# Tuning a minibinder against lumazine synthase

The starting design is a 63-residue minibinder whose three helices lie against two mostly helical stretches of its target, a bacterial 6,7-dimethyl-8-ribityllumazine synthase. All structures and effects on binding described here are computed predictions, not laboratory measurements.

Target sequence: MKTTVDTSGLPRIERPRAIHILCSKWYPELVRSLTTTCEKVLRANGFTDVITHTLPGSLELPLAARDLLAEDREHAIDAIICFGVIVKGETYHFEMISNECIRGLGDVMHEFRRPVIVEVIPVTDIAHAAVRAADDEYNKGIEAAVAAIEMIAWRRRVTRT

Starting binder: NLTEEEAEERFYKAYERLEKIYEKLEAAGASSDEFDADEEYKEAKREFFKRAAAYIKAMEKNQ

Predicted starting complex, target first:
């Protein structure tokens, strides 16, 4: 499903903190298009401290997110944004791998009460991921950045963080 | 209008080319700005995404 989001009315974040982008090393040409687009939106909205980490694969994203947040005792991280592409290969278990990644990131988000935005894209053909990573308004990096900004704003208002 | 097989072949050829250019720049230690400024990379990216759209369109015609 191909969707767009409006970037023109995003809330302003006072004193933006760090955004950490965690991405899988696989399909780096696609993942880079997602992360650079995401970073451009974040920077256009005042986030100057954007750090990107490359992990061995999508299944490693939950532990990486957990370690970052566990070490962040001063609450220097506003949000984590995760990118990955999982292509159905020789195994029919890719749905289970994708679901376990998403479930693990959900656990981390709830344990540490920080926005963890997930754009791990499971596909049957890499071309499906490519159209979501193209340099246009349908690039999922845009949606990820918007979701992070909206969640940060909402949580600061309701949780006084 | 390309068949799905023809569109697939062109897409994966474009992906292979993009992958090789990416690897060259990465091995050279290219910064993000250097990736974005590299004319060969920009052209390969443009072709890759063009072929992805065409391949998806061809798949949808065969649904």
């Amino acid at each position: 499903m191909k969707t767009t989001v409006d970037t023109s009315g995003l809330p302003r974040i006072e004193r933006p903190r760090a955004i950490h982008i965690l991405c899988s090393k696989w399909y780096p040409e696609l993942v880079r298009s997602l992360t650079t687009t995401c970073e451009k939106v974040l920077r256009a909205n005042g986030f100057t401290d954007v750090i990107t980490h490359t992990l061995p694969g999508s299944l490693e994203l939950p532990l990486a997110a957990r370690d970052l947040l566990a070490e962040d005792r001063e609450h220097a991280i506003d949000a984590i944004i995760c990118f990955g592409v999982i292509v159905k290969g020789e195994t029919y278990h890719f749905e289970m791998i994708s679901n376990e990644c998403i479930r693990g990131l959900g656990d981390v988000m709830h344990e540490f009460r920080r926005p963890v935005i997930v754009e791990v894209i499971p596909v049957t053909d890499i071309a499906h991921a490519a159209v979501r990573a193209a340099d246009d308004e349908y690039n999922k990096g845009i949606e990820a950045a918007v979701a992070a900004i909206e969640m940060i704003a909402w949580r600061r208002r309701v949780t006084r963080t | 209008n390309l068949t799905e097989e023809e569109a697939e072949e062109r897409f994966y050829k474009a992906y292979e080319r993009l992958e090789k250019i990416y690897e060259k720049l990465e091995a050279a230690g290219a910064s993000s700005d250097e990736f974005d400024a590299d004319e060969e990379y920009k052209e390969a990216k443009r072709e890759f995404f063009k072929r992805a759209a065409a391949y998806i369109k061809a798949m949808e015609k065969n649904q």

The binder's first helix sets F11, Y12 and Y15 against target I126, and L18, E19 and Y22 near target E29. Its second holds target R32 through S32, F35 and D36. Its third lays F48 and F49 over target A130, and Y55 and I56 against target A127. Binder Y12 and Y55 both hydrogen-bond to target D125.

Each step applies mutations to the baseline, the best design so far. They carry forward only if predicted binding improves.

## F11M+Y22R

Would you keep F11M+Y22R or drop it? Either would do; predicted binding hardly shifts, so the baseline stays. Binder M11 covers target I126 and A127 as the phenylalanine does, suggesting that a long nonpolar chain can replace the ring. Binder R22 remains against target P28 and E29 and adds a salt bridge to E29, with no net benefit for the pair.

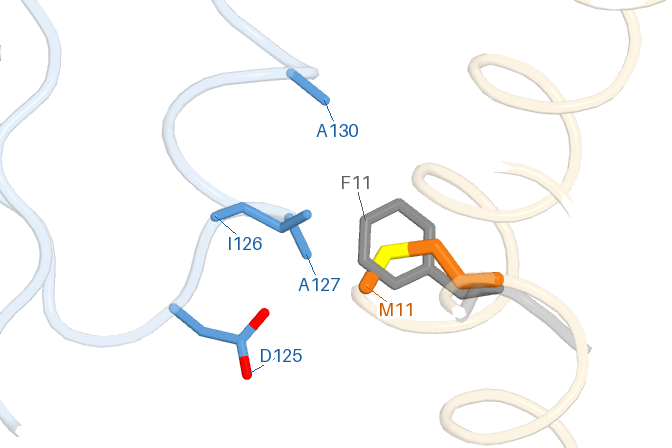
F11M beside target I126, A127 and A130, with the old side chain gray, the new one orange and target residues blue. These views use one predicted model apiece and draw its polar contacts as dashes; a bond that most other predictions lack is treated as absent in the text.

## F11V+S32G+M59Q

Relative to the baseline, is F11V+S32G+M59Q a tighter or a looser binder? Far looser, by prediction. The binder's short V11 scarcely reaches target I126 and A127, and G32 keeps only the backbone hydrogen bond to target R32. Binder Q59 trades contact with target D125 for a hydrogen bond to H128, while both tyrosine bonds to D125 vanish. These losses probably outweigh the new contacts.

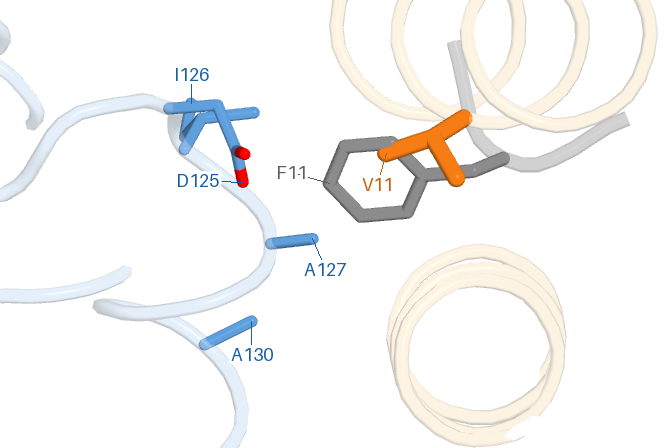
F11V with target D125, I126, A127 and A130.

## F11Y+Y41R

Compare F11Y+Y41R with the baseline: which binds more tightly? The baseline, by a wide predicted margin. The variant cannot be placed reliably, so its contacts are unknown. Binder Y11 might push a hydroxyl against nonpolar target I126 and A127, and R41 might repel target R32, which the original tyrosine grazes.

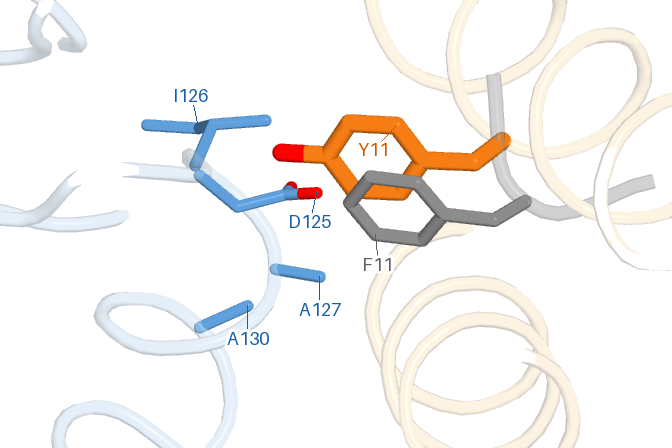
F11Y near target I126, A127 and A130.

## Y12S+A52F+A53S

Should Y12S+A52F+A53S be kept or dropped? Drop it; predicted binding suffers badly, and no dependable arrangement emerges. Serine is probably too short to reproduce binder Y12's bond to target D125. Binder A52 and A53 only brush the target around V131, and a ring at 52 may not fit there.

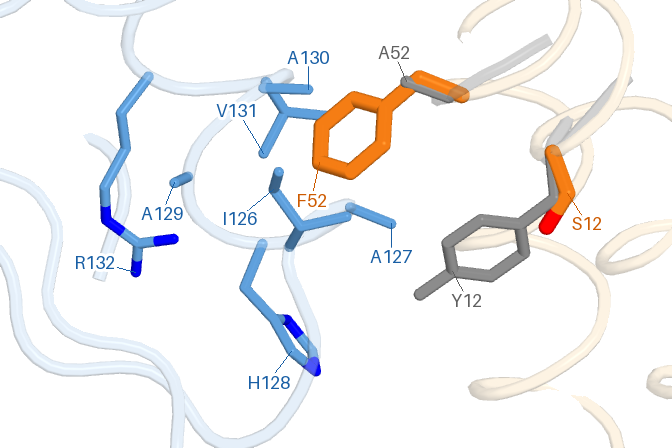
A52F and Y12S laid onto the baseline's pose, with target I126 through R132.

## Y15L+E19L+F49I

Does Y15L+E19L+F49I bind more tightly or more loosely than the baseline? Much more loosely in the prediction, with its placement uncertain. The binder sheds a negative charge near target E29, but also the rings that cover target I126 and the alanines A130, A133 and A134. Smaller, branched side chains may cover these surfaces poorly.

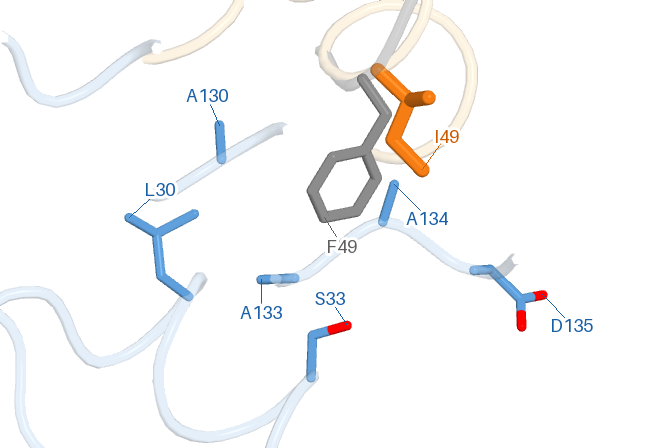
F49I overlaid on the baseline's pose, near target L30, A130, A133 and A134.

## F35A+A52I+Y55F

Which holds the target more tightly, F35A+A52I+Y55F or the baseline? The baseline is predicted to, by far. Binder A35 lets go of target R32, and F55 lacks the hydroxyl that bonds to target D125. Binder I52 presses against target A130 and A134, and the whole binder shifts, with Y22 leaving target P28 and E29. Extra bulk at 52 may act as a wedge.

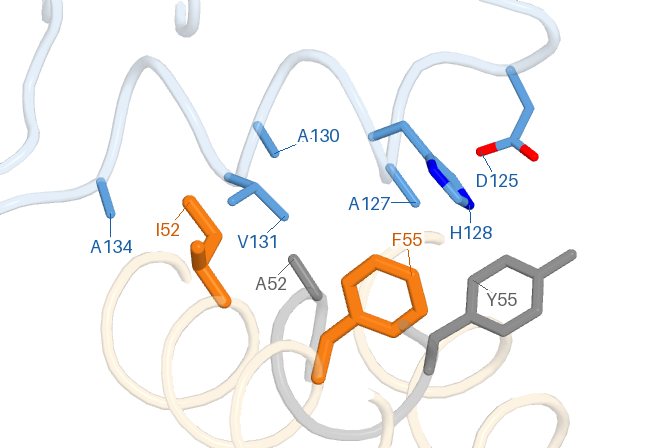
Y55F and A52I with target D125, A127, A130 and A134.

## F49Q+Y55D+I56L

Is F49Q+Y55D+I56L one to keep or to drop? Drop it; computed binding falls sharply. Binder Q49 gains hydrogen bonds to target D135 but gives up A130 and A133, while binder L56 adds contact with target V131. Binder D55 replaces a hydrogen bond to target D125 with a like charge, and Y12's bond there also breaks. Repulsion and lost nonpolar cover are both plausible causes.

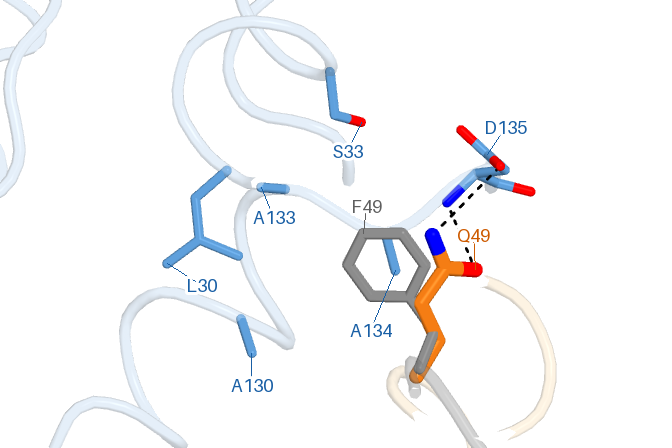
F49Q beside target A130, A133, A134 and D135.

## L18V+F35I

Is L18V+F35I tighter or looser than the baseline? It is predicted to be far looser. Binder V18 still meets target E29, but I35 loses target R32, as does the side chain of binder S32. Binder Y22 also leaves target P28 and E29. Both new residues branch close to the backbone, which may shorten their reach or unsettle their helices.

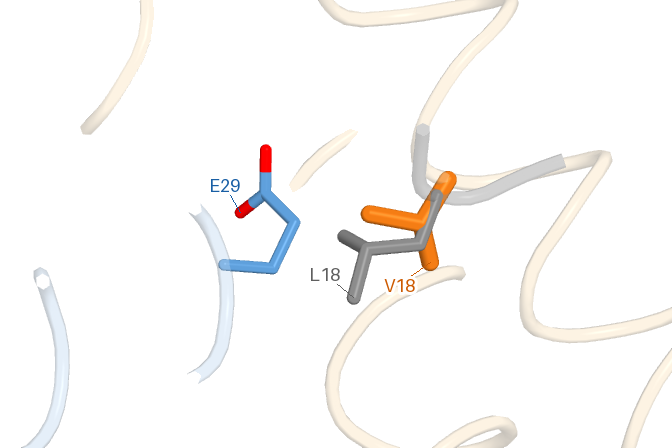
L18V next to target E29.

## E19Q+Y22F

Set E19Q+Y22F beside the baseline: which binds more tightly? The variant does, by prediction, and it becomes the baseline. Binder Q19 rests against target E29, where the glutamate put like charges together. Binder F22 keeps target P28 and E29 and also reaches R32. Relief of repulsion is a likely contributor, though this step does not separate the two mutations.

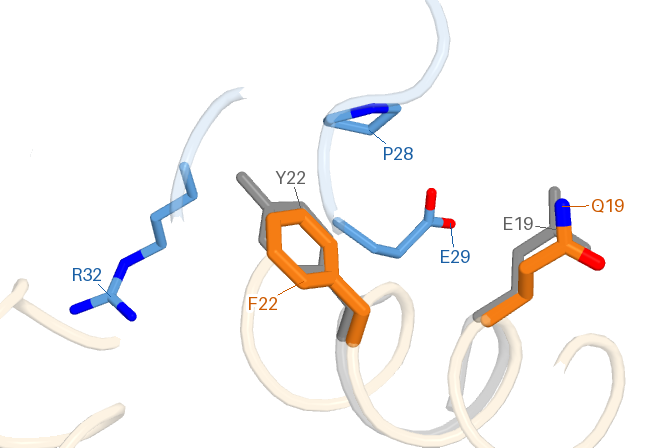
Y22F and E19Q with target P28, E29 and R32.

## F11H+F48I+M59F

Would you keep F11H+F48I+M59F or let it go? Let it go; predicted binding is much weaker, with no trustworthy placement. In the baseline, binder F11 covers target I126, A127 and A130, binder F48 meets target L30 and A130, and binder M59 touches target D125. Polar histidine may suit the first patch poorly, but any of the mutations could contribute.

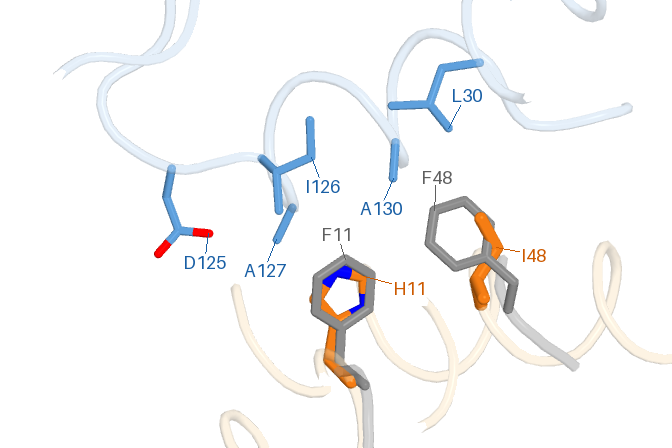
F11H and F48I near target L30, I126, A127 and A130.

## F22Y+I56V

Does F22Y+I56V tighten or loosen binding? Neither; predicted affinity roughly matches the baseline, which stays. Binder Y22 retains target P28, E29 and R32, and the smaller V56 still reaches target A127, H128 and V131. That tyrosine can return without evident cost hints that Q19 matters more to the earlier gain.

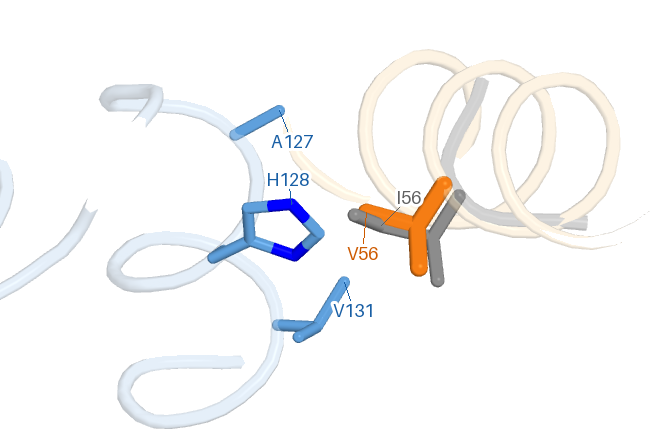
I56V beside target A127, H128 and V131.

## F35M+I56V+K57E

Between F35M+I56V+K57E and the baseline, which binds more tightly? Neither; the predictions look equivalent. Binder M35 only skims target R32, V56 keeps its neighbors, and position 57 has no lasting contact with either charge. Binder F22 and S32 lose contacts with target R32, but a new hydrogen bond to it from binder Y41 may compensate.

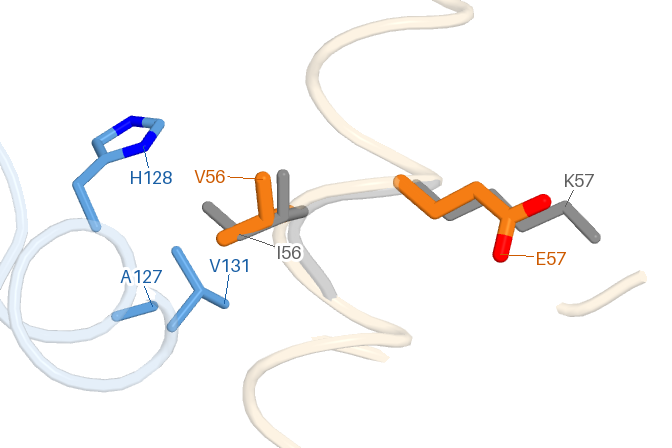
I56V and K57E with target A127, H128 and V131.

## L18F+F22Y

Do you keep L18F+F22Y or drop it? It makes little difference to predicted binding, so the baseline stands. Binder F18 lies against target E29 as the leucine does, suggesting room for a larger residue. Binder Y22 loses target R32 while Q19 gains a hydrogen bond to target E29, perhaps an even trade.

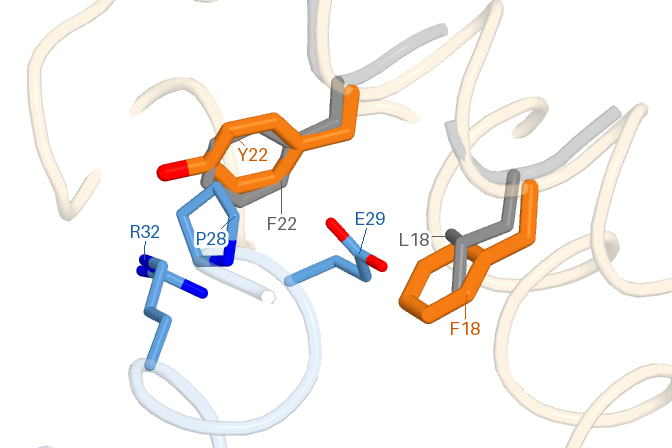
F22Y and L18F near target P28, E29 and R32.

## E16A+F48A+I56V

Relative to the baseline, is E16A+F48A+I56V tighter or looser? Tighter, by prediction, and all three mutations join the baseline. Binder position 16 has no stable target contact before or after, V56 keeps the same partners, and A48 gives up target L30 and A130. These contacts do not explain the gain.

Elsewhere, binder Y15 now lies against target E29 and L30, and Q19 hydrogen-bonds to that glutamate. Removing the F48 ring may let the first helix settle closer, though no variant tests this alone.

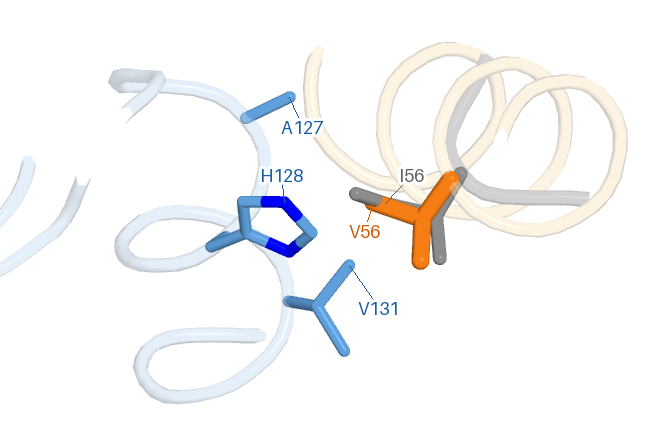
I56V against target A127, H128 and V131.

## S32G+F49L+Y55Q

Would you adopt S32G+F49L+Y55Q or drop it? Drop it; modelled binding suffers greatly. Binder G32 loses the side-chain bond to target R32. Binder L49 keeps target A130 and A134 but no longer reaches L30, S33 or A133. Binder Q55 still hydrogen-bonds to target D125 yet no longer nestles against it, so the tyrosine's ring may matter along with its hydroxyl.

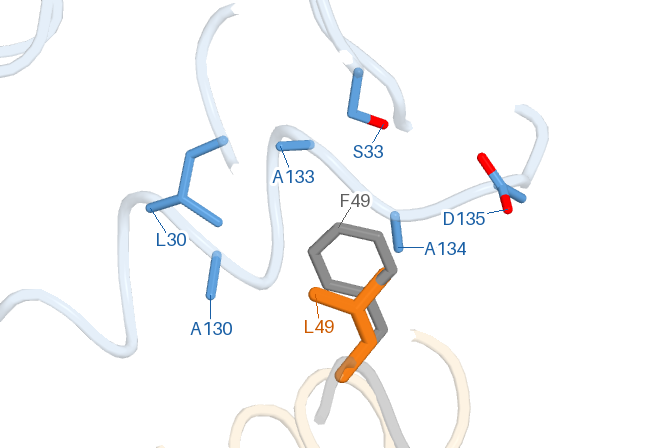
F49L with target L30, S33, A130, A133 and A134.

## F35Q+F49M

Is F35Q+F49M a tighter or a looser binder than the baseline? Neither; computed affinity is about level, and the baseline stays. Binder Q35 hydrogen-bonds to target R32 in place of the ring's contact, while binder S32 loses its backbone bond there. Binder M49 still spans target L30, A130, A133 and A134, suggesting that methionine has the reach leucine lacks.

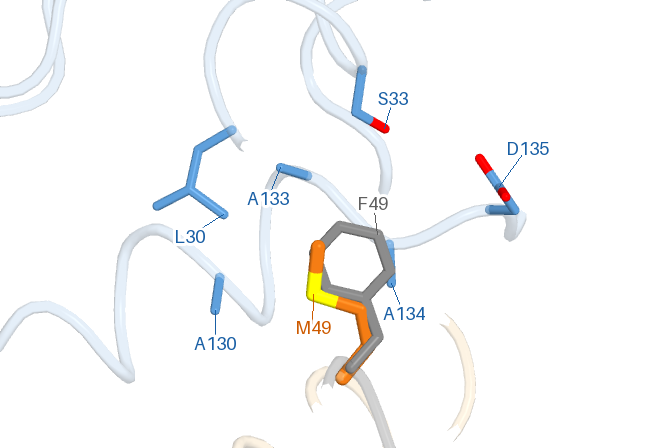
F49M beside target L30, A130, A133 and A134.

## F11H+F49Y+A52W

Compare F11H+F49Y+A52W with the baseline: which grips more tightly? The baseline, by a large predicted margin, and the variant's position is unresolved. Binder H11 and Y49 bring polar groups to mostly nonpolar surfaces around target I126 and A130. Tryptophan may also overfill the space between binder position 52 and target A127, A130 and V131.

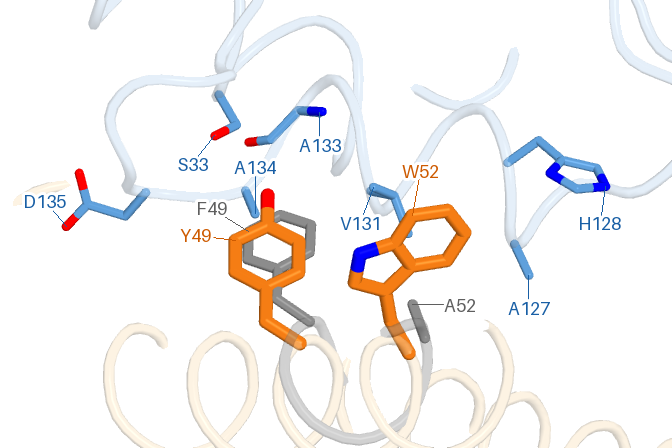
F49Y and A52W laid onto the baseline's pose, near target A127, V131, A133 and A134.

## Y15F+F22Y

Should you keep Y15F+F22Y or drop it? Either way, predicted binding is about the same, and the baseline remains. Binder F15 loses the hydrogen bond to target E29 but still touches E29, L30 and I126 and adds Y27, so the ring seems to matter more than the hydroxyl. Binder Y22 keeps target P28 and E29 while losing R32.

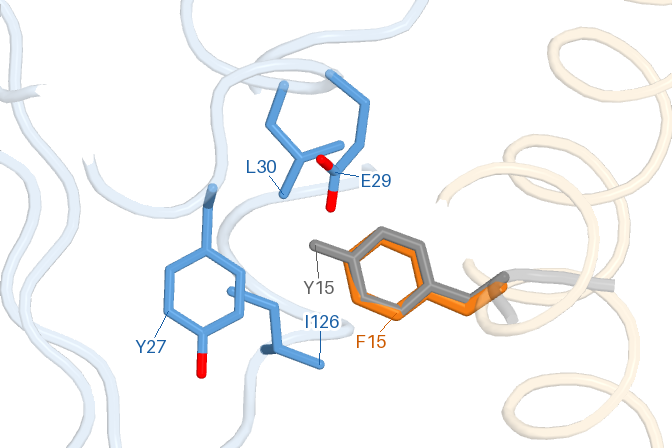
Y15F with target Y27, E29, L30 and I126.

## What this target wants from a binder

The best design carries E16A+E19Q+Y22F+F48A+I56V. It has a confidently modelled interface and is predicted to bind far better than the start.

Its sequence: NLTEEEAEERFYKAYARLQKIFEKLEAAGASSDEFDADEEYKEAKREAFKRAAAYVKAMEKNQ

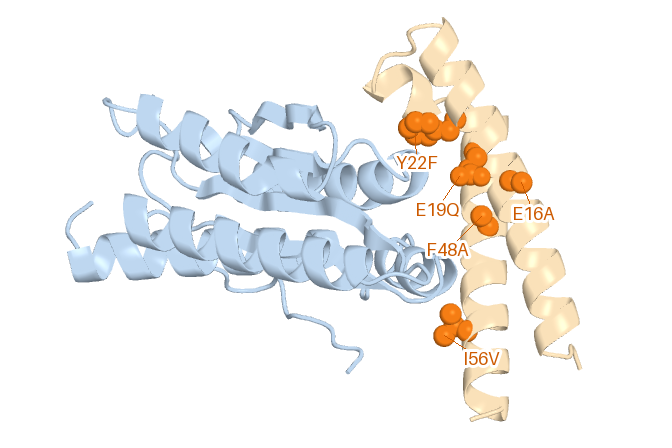
The final complex, with the target pale blue, the binder pale orange and side chains that differ from the start as orange spheres.

Because the mutations come in groups, preferences at single positions are inferences. The predictions favor phenylalanine or methionine at binder 11, over target I126 and A127, and at binder 49, over target L30, A130, A133 and A134. They also favor an aromatic ring at binder 15 and alanine at 52, while alanine suffices at 48 and valine at 56.

Around this nonpolar center, the predictions favor suitable partners for the target's charges. Binder Y12 and Y55 hydrogen-bond to target D125. Neutral Q19 on the binder faces target E29, alongside leucine or phenylalanine at 18 and a tolerant position 22. Target R32 is held by binder S32, a salt bridge from D36 (never varied), and position 35, where phenylalanine, methionine and glutamine all appear workable.

The predictions disfavor variants with short or polar replacements at binder 11 or 49, bulk at 52, glycine at 32, valine at 18, alanine or isoleucine at 35, or loss of either tyrosine bonded to target D125. They also argue against acidic side chains directly facing target E29 or D125.